Reading the interface between a nanobody and a valyl-tRNA synthetase modifier

Our starting design is a 121-residue nanobody set against a largely helical site on the valyl-tRNA synthetase modifier from Muldoonvirus. All structures and outcomes here are computed predictions, untested by experiment.

Target: MVKIVLGTILGLSLAMPATAKIYDPVMEENLKIARMFCVENSDCVNLLALELDDAYRKGKRLQGSDRPWNLNVNRQTKELTTLCDTAPNKQVCNVYRMKLLERFIEGLDGL

Starting design: EVQLVESGGGTVQPGGSLRLSCEVSGTIFRRNPLGWDRQAPGKQRELVATISRGGSTYYADSVKGRFAISRDKDKNTVYLEMNNLKPEDTAVYYCDVKWPDIGTGSVSSSWGQGTQVTVSS

Structure prediction before any mutation:
Amino acid sequence: MVKIVLGTILGLSLAMPATAKIYDPVMEENLKIARMFCVENSDCVNLLALELDDAYRKGKRLQGSDRPWNLNVNRQTKELTTLCDTAPNKQVCNVYRMKLLERFIEGLDGL
Amino acid sequence: EVQLVESGGGTVQPGGSLRLSCEVSGTIFRRNPLGWDRQAPGKQRELVATISRGGSTYYADSVKGRFAISRDKDKNTVYLEMNNLKPEDTAVYYCDVKWPDIGTGSVSSSWGQGTQVTVSS
């Protein structure tokens, strides 16, 4: 009984740590993106995942709003314009800014 | 140029409360994740709390449920409400701004001079 169940579902339901309480495909994508920037640094991964989640959720909240799609994107682009002005590494920050915008658009599109 | 000014530290008894403040200059406040780190004597600096640009929060396990980070956009100020303080919370607390650094796989930070919090009876 237990042998097959443990082998088959090990990553989904049993003995999961409290930090992985429930499967959240939105947060898993945020973490996947964050790991592209953060190598073996959990604080970096957690910080970026929070920022990406905010961007996605903001887009999601605007899904179905009266405002046209292009106005939502243009407004978000403008809000991010100064994100990197004082960043220690502007090139890295600009890549991050582009990922935030992309994640917002994914939320807006329902992806 | 980043300027961060911390205040609100002090000495309290165990179980007490403090509120730390950090004024953030320039455009950093509106456009960056902000946070609080701390460093106790003889220990490495550790993350305490982070607030994302959109208002989402993250806390170290050691302070979760006792500390609350927030911000006031009108005052360009970040707060750390600290409740039920314990002797192990004694440290210099730093307000900071965080940036990813792809080249090192790490997070670059800029932070202020710090404010001392002492919890003793």
């Amino acid at each position: 009984m237990v042998k097959i169940v443990l082998g088959t579902i090990l990553g989904l339901s049993l003995a999961m740590p409290a930090t992985a309480k429930i499967y959240d495909p939105v947060m898993e994508e945020n973490l996947k993106i964050a790991r592209m920037f953060c190598v073996e640094n959990s604080d970096c991964v957690n910080l970026l995942a929070l920022e990406l989640d905010d961007a996605y959720r903001k887009g999601k909240r605007l899904q179905g709003s009266d405002r046209p799609w292009n106005l939502n994107v243009n407004r978000q682009t403008k809000e991010l314009t100064t994100l990197c002005d004082t960043a220690p590494n502007k090139q890295v920050c600009n890549v991050y800014r582009m990922k935030l915008l992309e994640r917002f658009i994914e939320g807006l599109d329902g992806l | 140029e980043v300027q961060l000014v911390e205040s609100g530290g002090g000495t309290v008894q165990p179980g007490g409360s403090l509120r730390l403040s950090c004024e953030v200059s320039g455009t950093i406040f509106r456009r960056n994740p902000l946070g609080w780190d701390r460093q106790a004597p003889g220990k490495q600096r550790e993350l305490v709390a982070t607030i994302s640009r959109g208002g989402s929060t993250y806390y170290a396990d050691s302070v979760k449920g006792r500390f609350a980070i927030s911000r006031d956009k009108d005052k360009n100020t970040v707060y750390l409400e600290m409740n039920n303080l314990k002797p192990e919370d004694t440290a210099v607390y730093y307000c900071d701004v965080k940036w990813p650094d792809i080249g090192t796989g790490s997070v670059s930070s800029s932070w202020g001079q710090g404010t001392q919090v002492t919890v003793s009876s």

Numbering runs sequentially along each chain, with no antibody scheme. In CDR1, P33 rests on target L47. In CDR2, S52, S56 and the G54 backbone hydrogen-bond to target D54, while S52 and Y58 lie against target L50 and Y58 also meets target N46. In CDR3, K98, P100, I102 and V107 cover the target's F37, C44, L47, L48 and V92. Each candidate edits the best design so far and is compared with it.

Binder S52 holds target L50 and D54, and P100 lies on target L48. If S52N/P100W went in, would the complex be more or less stable?

Result: Less stable, by prediction. The candidate cannot be placed reliably on the target. Tryptophan may crowd the site, but either edit could be responsible, and both are dropped.

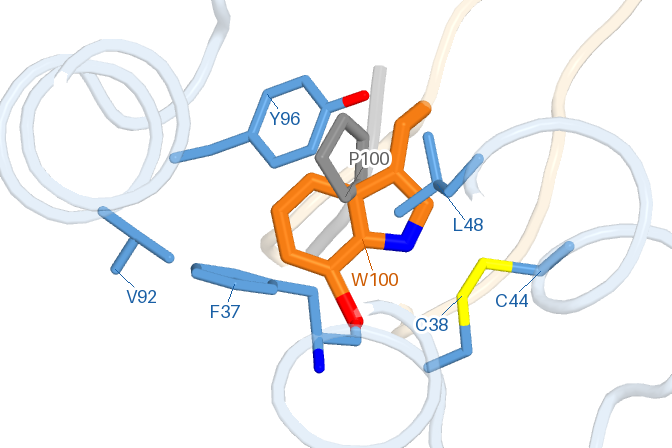
P100W near target F37, L48 and Y96, with the old side chain gray, the new one orange and target residues blue, as in all close-ups. Each close-up shows one of several predicted models, with close polar atoms joined by dashes; the discussion ignores those that don't recur across predictions.

Binder S106, in CDR3, only grazes target N41 and C44. Suppose S106I were introduced. What would happen to binding?

Result: It is predicted to improve, and S106I is kept. Isoleucine settles against target D43, C44 and L47, probably covering nonpolar surface that serine could not. The pose also shifts: binder R31 and Y58 gain hydrogen bonds to target T82 and D43, respectively, while Y58 leaves target L50 and K98 leaves target L47.

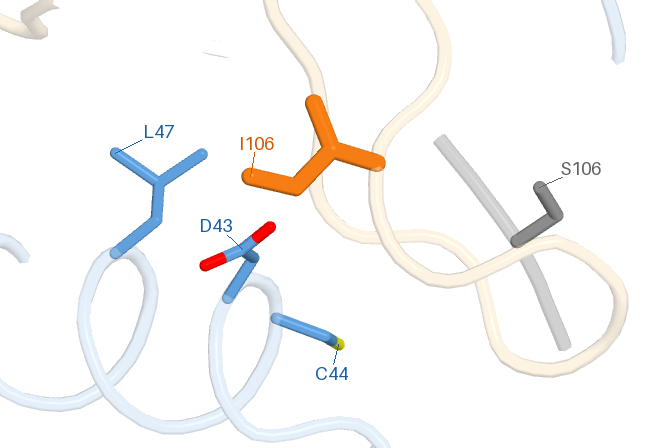
S106I with target D43, C44 and L47, the old binder laid onto the new pose.

In this pose, binder S56 leans on target L50, and T104 brushes target N41. Does S56Q/T104L improve complementarity?

Result: Yes, predicted binding improves greatly, and both edits carry forward. Glutamine stays on L50 and hydrogen-bonds to target D53 and D54, while leucine still only brushes N41. A longer side chain donating to two carboxylates is a plausible explanation, though neither edit is tested alone.

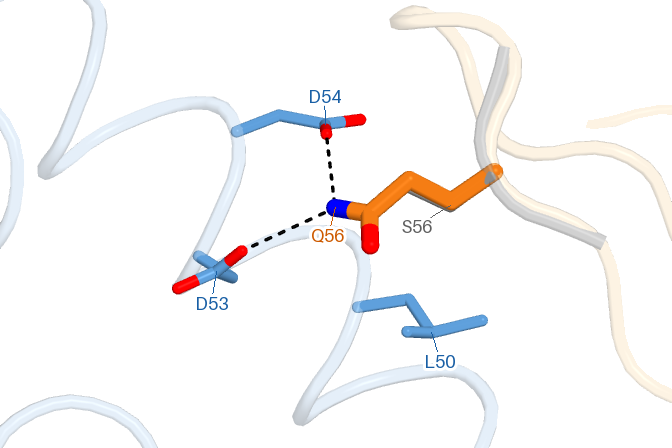
S56Q beside target L50, D53 and D54.

Binder I106 sits against target D43, C44 and L47. Would the I106T candidate bind more tightly or more loosely?

Result: More loosely, the prediction says, so isoleucine stays. Threonine just skims target N41, C44 and L47. Binder W99 gains a hydrogen bond to the target's L83 backbone but loses target Y96. Like serine, threonine seems too small and polar for this patch.

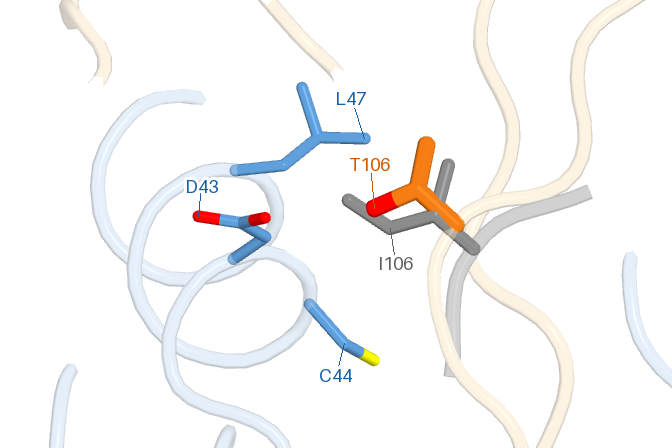
I106T beside target D43, C44 and L47.

Binder P33 now rests on target E51, and I102 on target F37. Should we worry that P33I/I102Y might wreck binding?

Result: Yes, binding is predicted to worsen sharply. I33 adds target L47, and Y102 leaves F37 for target L83, C93 and Y96, hydrogen-bonding to E51 and the N89 backbone. Meanwhile, binder N32, R53 and P100 lose their respective holds on target L83, E51 and Y96. The new contacts may come at the expense of better ones, though the blame cannot be divided.

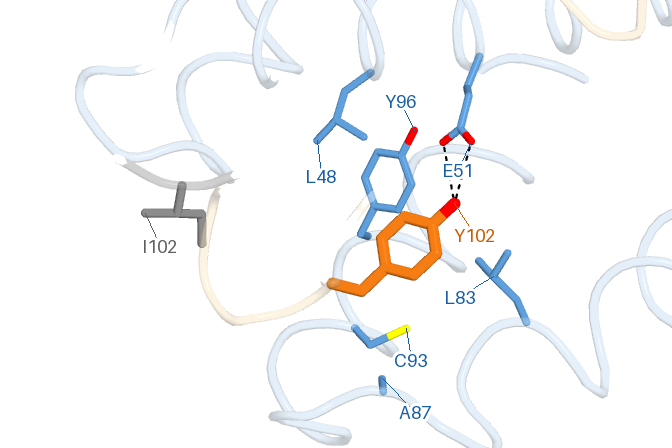
I102Y with target E51, L83, C93 and Y96, the old binder laid onto the new pose.

The backbone of binder G54 bonds to target D54, and P100 nestles among target F37, L47, L48 and Y96. Assuming G54Y/P100E were built, would it beat the best design so far?

Result: Probably not; it is predicted to fall far short, with no dependable binding pose. Burying a carboxylate among nonpolar residues should be costly, and replacing glycine with a ring could also disturb CDR2.

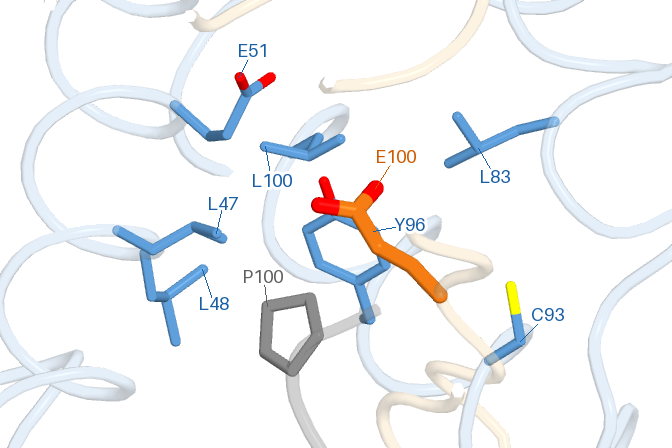
P100E near target L47, L48 and Y96, the variant laid onto the earlier design's pose.

Binder D101 lies against target V92. With D101N, would the complex be more or less stable?

Result: Less stable, as modelled. Asparagine scarcely reaches V92, and binder W99 loses target Y96. Since the two side chains are nearly the same size, aspartate's charge or hydrogen bonding may help position CDR3.

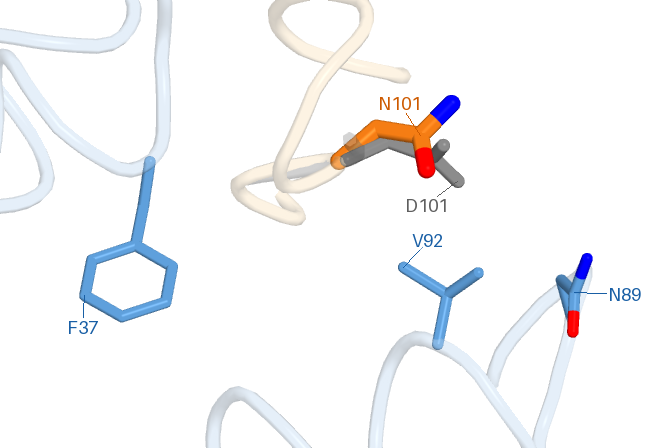
D101N near target F37, N89 and V92.

Binder P100 occupies the pocket lined by target F37, L47, L48 and Y96, while L104 skims target N41. Suppose we introduce P100K/L104Y. What happens to binding?

Result: It is expected to weaken greatly, and no trustworthy pose emerges. A positive charge probably suits this greasy pocket no better than a negative one, though L104Y may contribute.

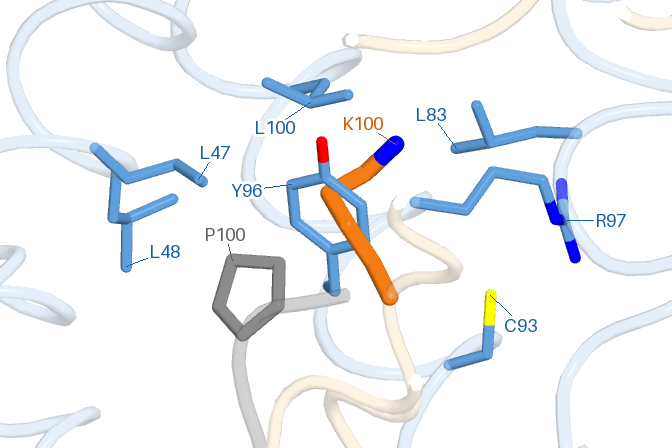
P100K near target L47, L48 and Y96, the variant laid onto the earlier design's pose.

Binder Y58 lies along target D43 and N46, hydrogen-bonding to D43, and S109 grazes target P88. Does Y58K/S109I improve complementarity?

Result: No, predicted binding is much worse. Lysine keeps only N46, forming no salt bridge with D43, and isoleucine remains marginal at P88. Losing the tyrosine's ring and hydroxyl is the likelier cause, although the edits come together.

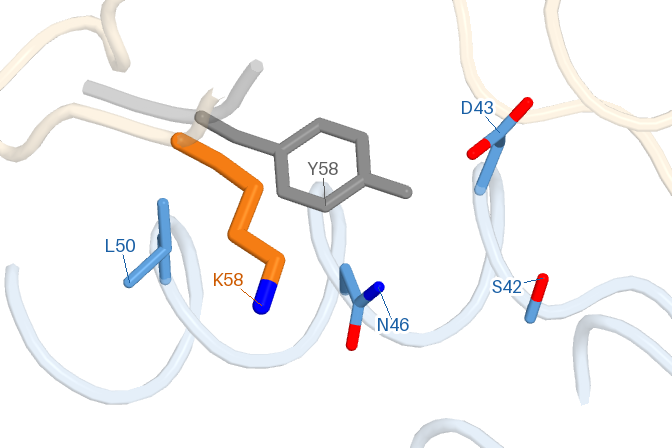
Y58K beside target D43, N46 and L50.

Binder T50 lightly contacts target L47, which also lines the pocket around P100. Would T50S/P100T bind more tightly or more loosely?

Result: Far more loosely, by prediction, with no convincing placement on the target. Threonine is close to proline in size, so lost rigidity or added polarity might matter here, but T50S clouds the reading.

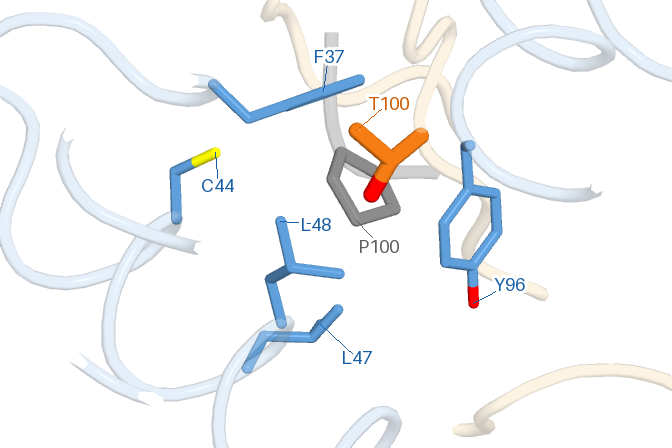
P100T near target F37, L47, L48 and Y96, the variant laid onto the earlier design's pose.

Binder S109 makes only glancing contact with target P88. Is there reason to fear S109K?

Result: No, it is predicted to enhance binding, and it joins the best design so far. Lysine itself just brushes target T86, but binder W99 gains a hydrogen bond to the target's L83 backbone and framework W111 settles on T86. The benefit appears indirect, and lysine's own contacts do not explain it.

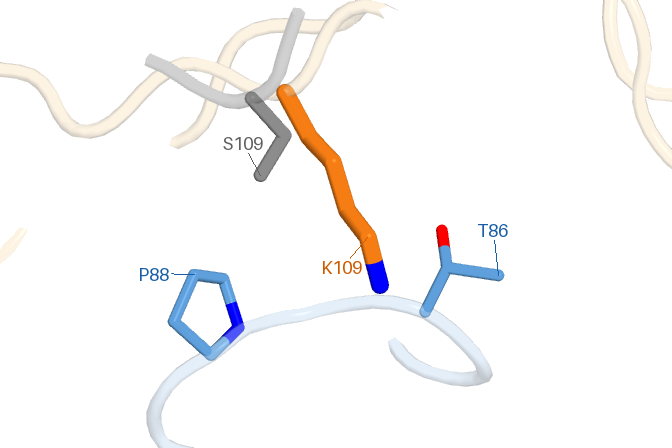
S109K near target T86 and P88.

Binder Y58 holds target D43 and N46, and D101 now skirts target F37, C44, N89 and V92. Would a Y58H/D101W candidate beat the best design so far?

Result: No, it is expected to fall well short. Histidine hydrogen-bonds to N46 but gives up D43, and tryptophan spreads over target P88, N89, V92 and C93. Binder R53 gains a salt bridge to target E51, yet W99, P100 and V107 lose their respective contacts with target L83, F37 and P88. Either the lost D43 bond or a crowded CDR3 could be to blame.

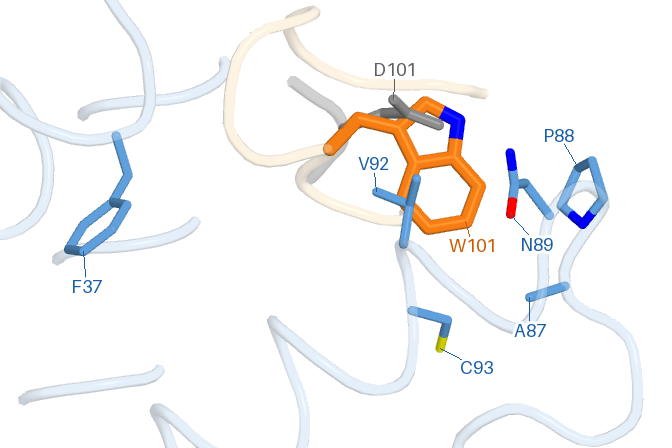
D101W near target P88, N89, V92 and C93.

Binder P100 still touches target F37, L47, L48 and Y96. If P100M went in alone, would the complex be more or less stable?

Result: Much less stable, the prediction suggests, and the pose becomes uncertain. This time no second edit shares the blame. Methionine is nonpolar, so greasiness is evidently not enough. Proline's compact ring and constrained backbone probably shape CDR3 to fit, which is consistent with all five replacements tried here.

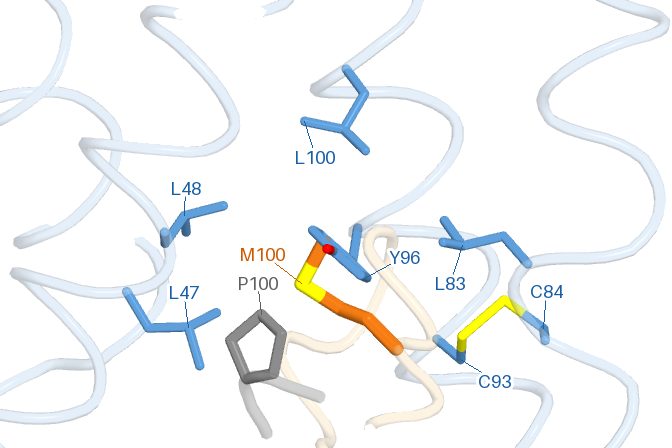
P100M near target L47, L48, L83 and Y96, the variant laid onto the earlier design's pose.

Binder G54 uses its backbone to bond with the target's D54. Suppose G54D were introduced. What would binding do?

Result: It would probably weaken, going by the prediction. The backbone bond survives and the new aspartate forms a salt bridge with target R57, but it also presses against the like charge of target D54. Binder K98 loses target L47, a contact it had regained. Repulsion, or the loss of glycine's flexibility, may outweigh both this salt bridge and another between binder R53 and target E51.

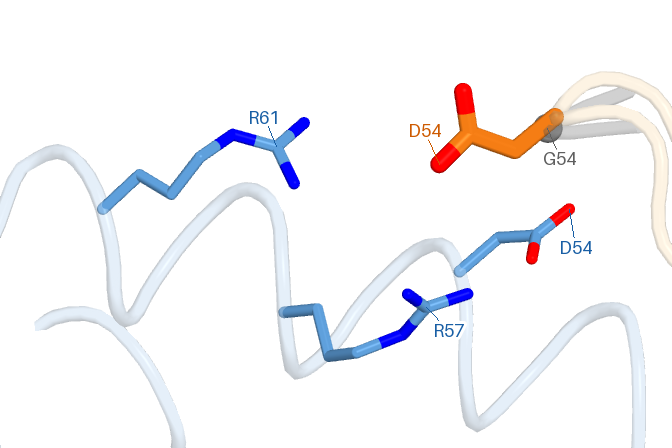
Binder edit G54D beside target D54, R57 and R61.

Binder I106 covers target D43, C44 and L47, and V107 rests on target P88. Does I106F/V107P make a better fit?

Result: No, modelled binding worsens greatly. Phenylalanine moves to target L47 and L48, and proline hardly meets P88. Binder P100 loses target F37 and L47, and W99 loses its bond to target L83. The ring may intrude on P100's space, or the new proline may bend the loop.

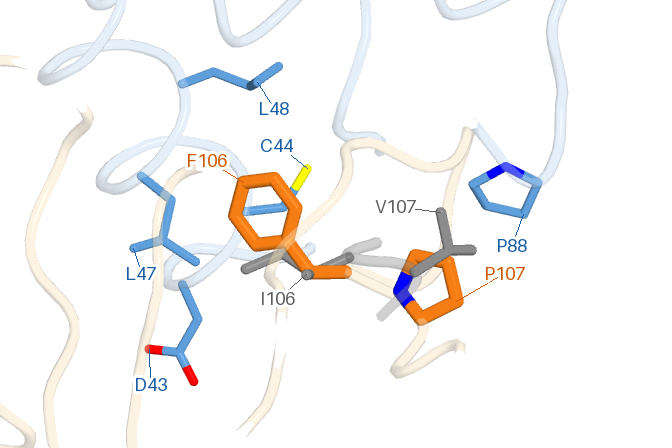
I106F/V107P with target D43, C44, L47, L48 and P88.

Binder I28 grazes target T86, while R53 lies on target E51 and bonds to it through the backbone. Would I28L/R53Y bind more tightly or more loosely?

Result: Much more loosely, as predicted. Leucine makes no lasting contact, and tyrosine keeps only the backbone bond. Binder R31 gains target E79 but loses its hydrogen bond to target T82. Arginine's charge plausibly suits this acidic surface better, though R53Y is not tested alone.

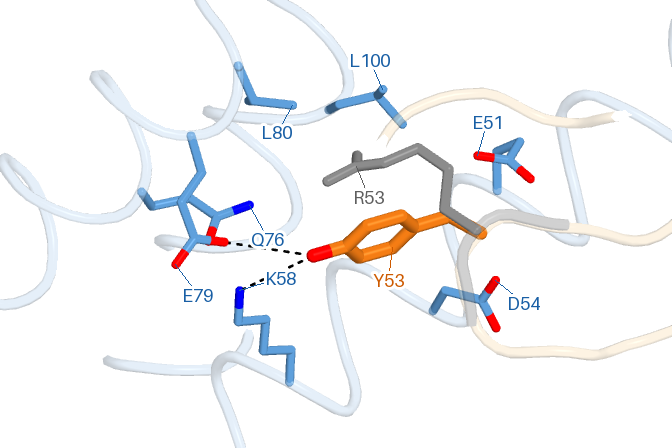
R53Y near target E51, D54, Q76 and E79.

Binder D101 touches target F37, C44, N89 and V92 only lightly. Should D101R worry us?

Result: Yes, predicted binding deteriorates severely, and no reliable pose is found. Asparagine, tryptophan and arginine all remove the negative charge, and all appear in weaker candidates. Aspartate may therefore support the loop in a way its slight target contacts do not reveal.

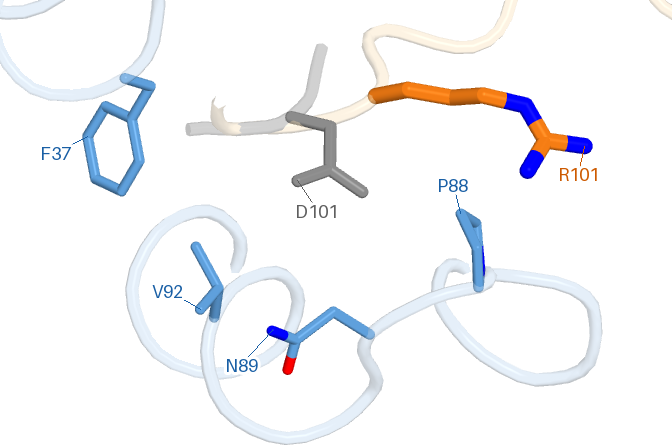
D101R near target F37, P88, N89 and V92.

Binder R31 lies against target T82 and hydrogen-bonds to it, while G105 skims target N41 and C44. Would R31G/G105A beat the best design so far?

Result: No, it is predicted to trail by a wide margin. Glycine gives up T82 and merely brushes target L83, while alanine keeps the same faint contacts. Losing arginine's reach is the visible cost, but alanine might also strain CDR3.

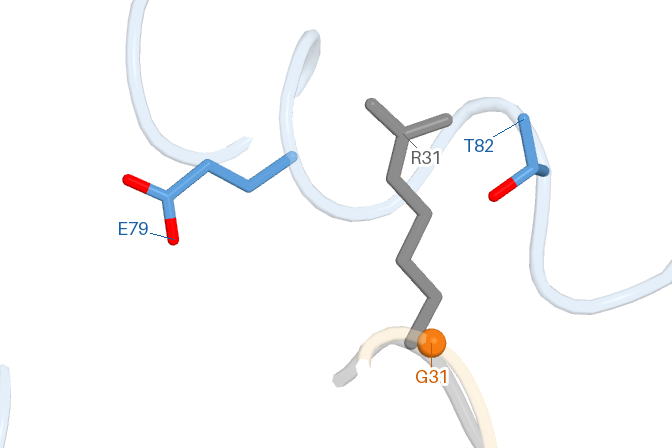
R31G near target E79 and T82.

The best design overall carries S56Q/T104L/S106I/S109K. It has a confidently modelled interface and is predicted to bind far better than the start.

Final design: EVQLVESGGGTVQPGGSLRLSCEVSGTIFRRNPLGWDRQAPGKQRELVATISRGGQTYYADSVKGRFAISRDKDKNTVYLEMNNLKPEDTAVYYCDVKWPDIGLGIVSKSWGQGTQVTVSS

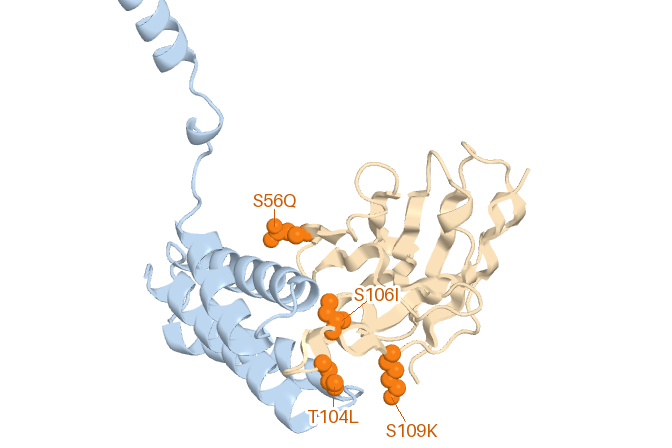
The final complex, with the target pale blue, the binder pale orange and side chains that differ from the start as orange spheres.

What does this target want? The predictions favor a closely fitted nonpolar core from CDR3: proline at 100 among target F37, L47, L48 and Y96, isoleucine at 106 against target C44 and L47, and isoleucine at 102 on target F37 and V92. Tryptophan at 99 extends that core toward target L83, P88 and Y96, although it is never varied. Aspartate at 101 and lysine at 109 are favored despite little direct contact.

Around the core, the predictions favor hydrogen-bonding partners for the target's acidic helix: binder S52 and the G54 backbone for target D54, Q56 for target D53 and D54, R53 for target E51, and Y58 for target D43. Binder R31 adds a hold on target T82. Support for Q56, R53, Y58 and R31 comes only from paired edits.

The predictions argue against replacing P100 or D101, putting a small polar residue at 106, or placing a negative charge beside target D54. Larger rings in CDR3 also deserve caution, since the contacts they add come with the loss of those already holding the loop.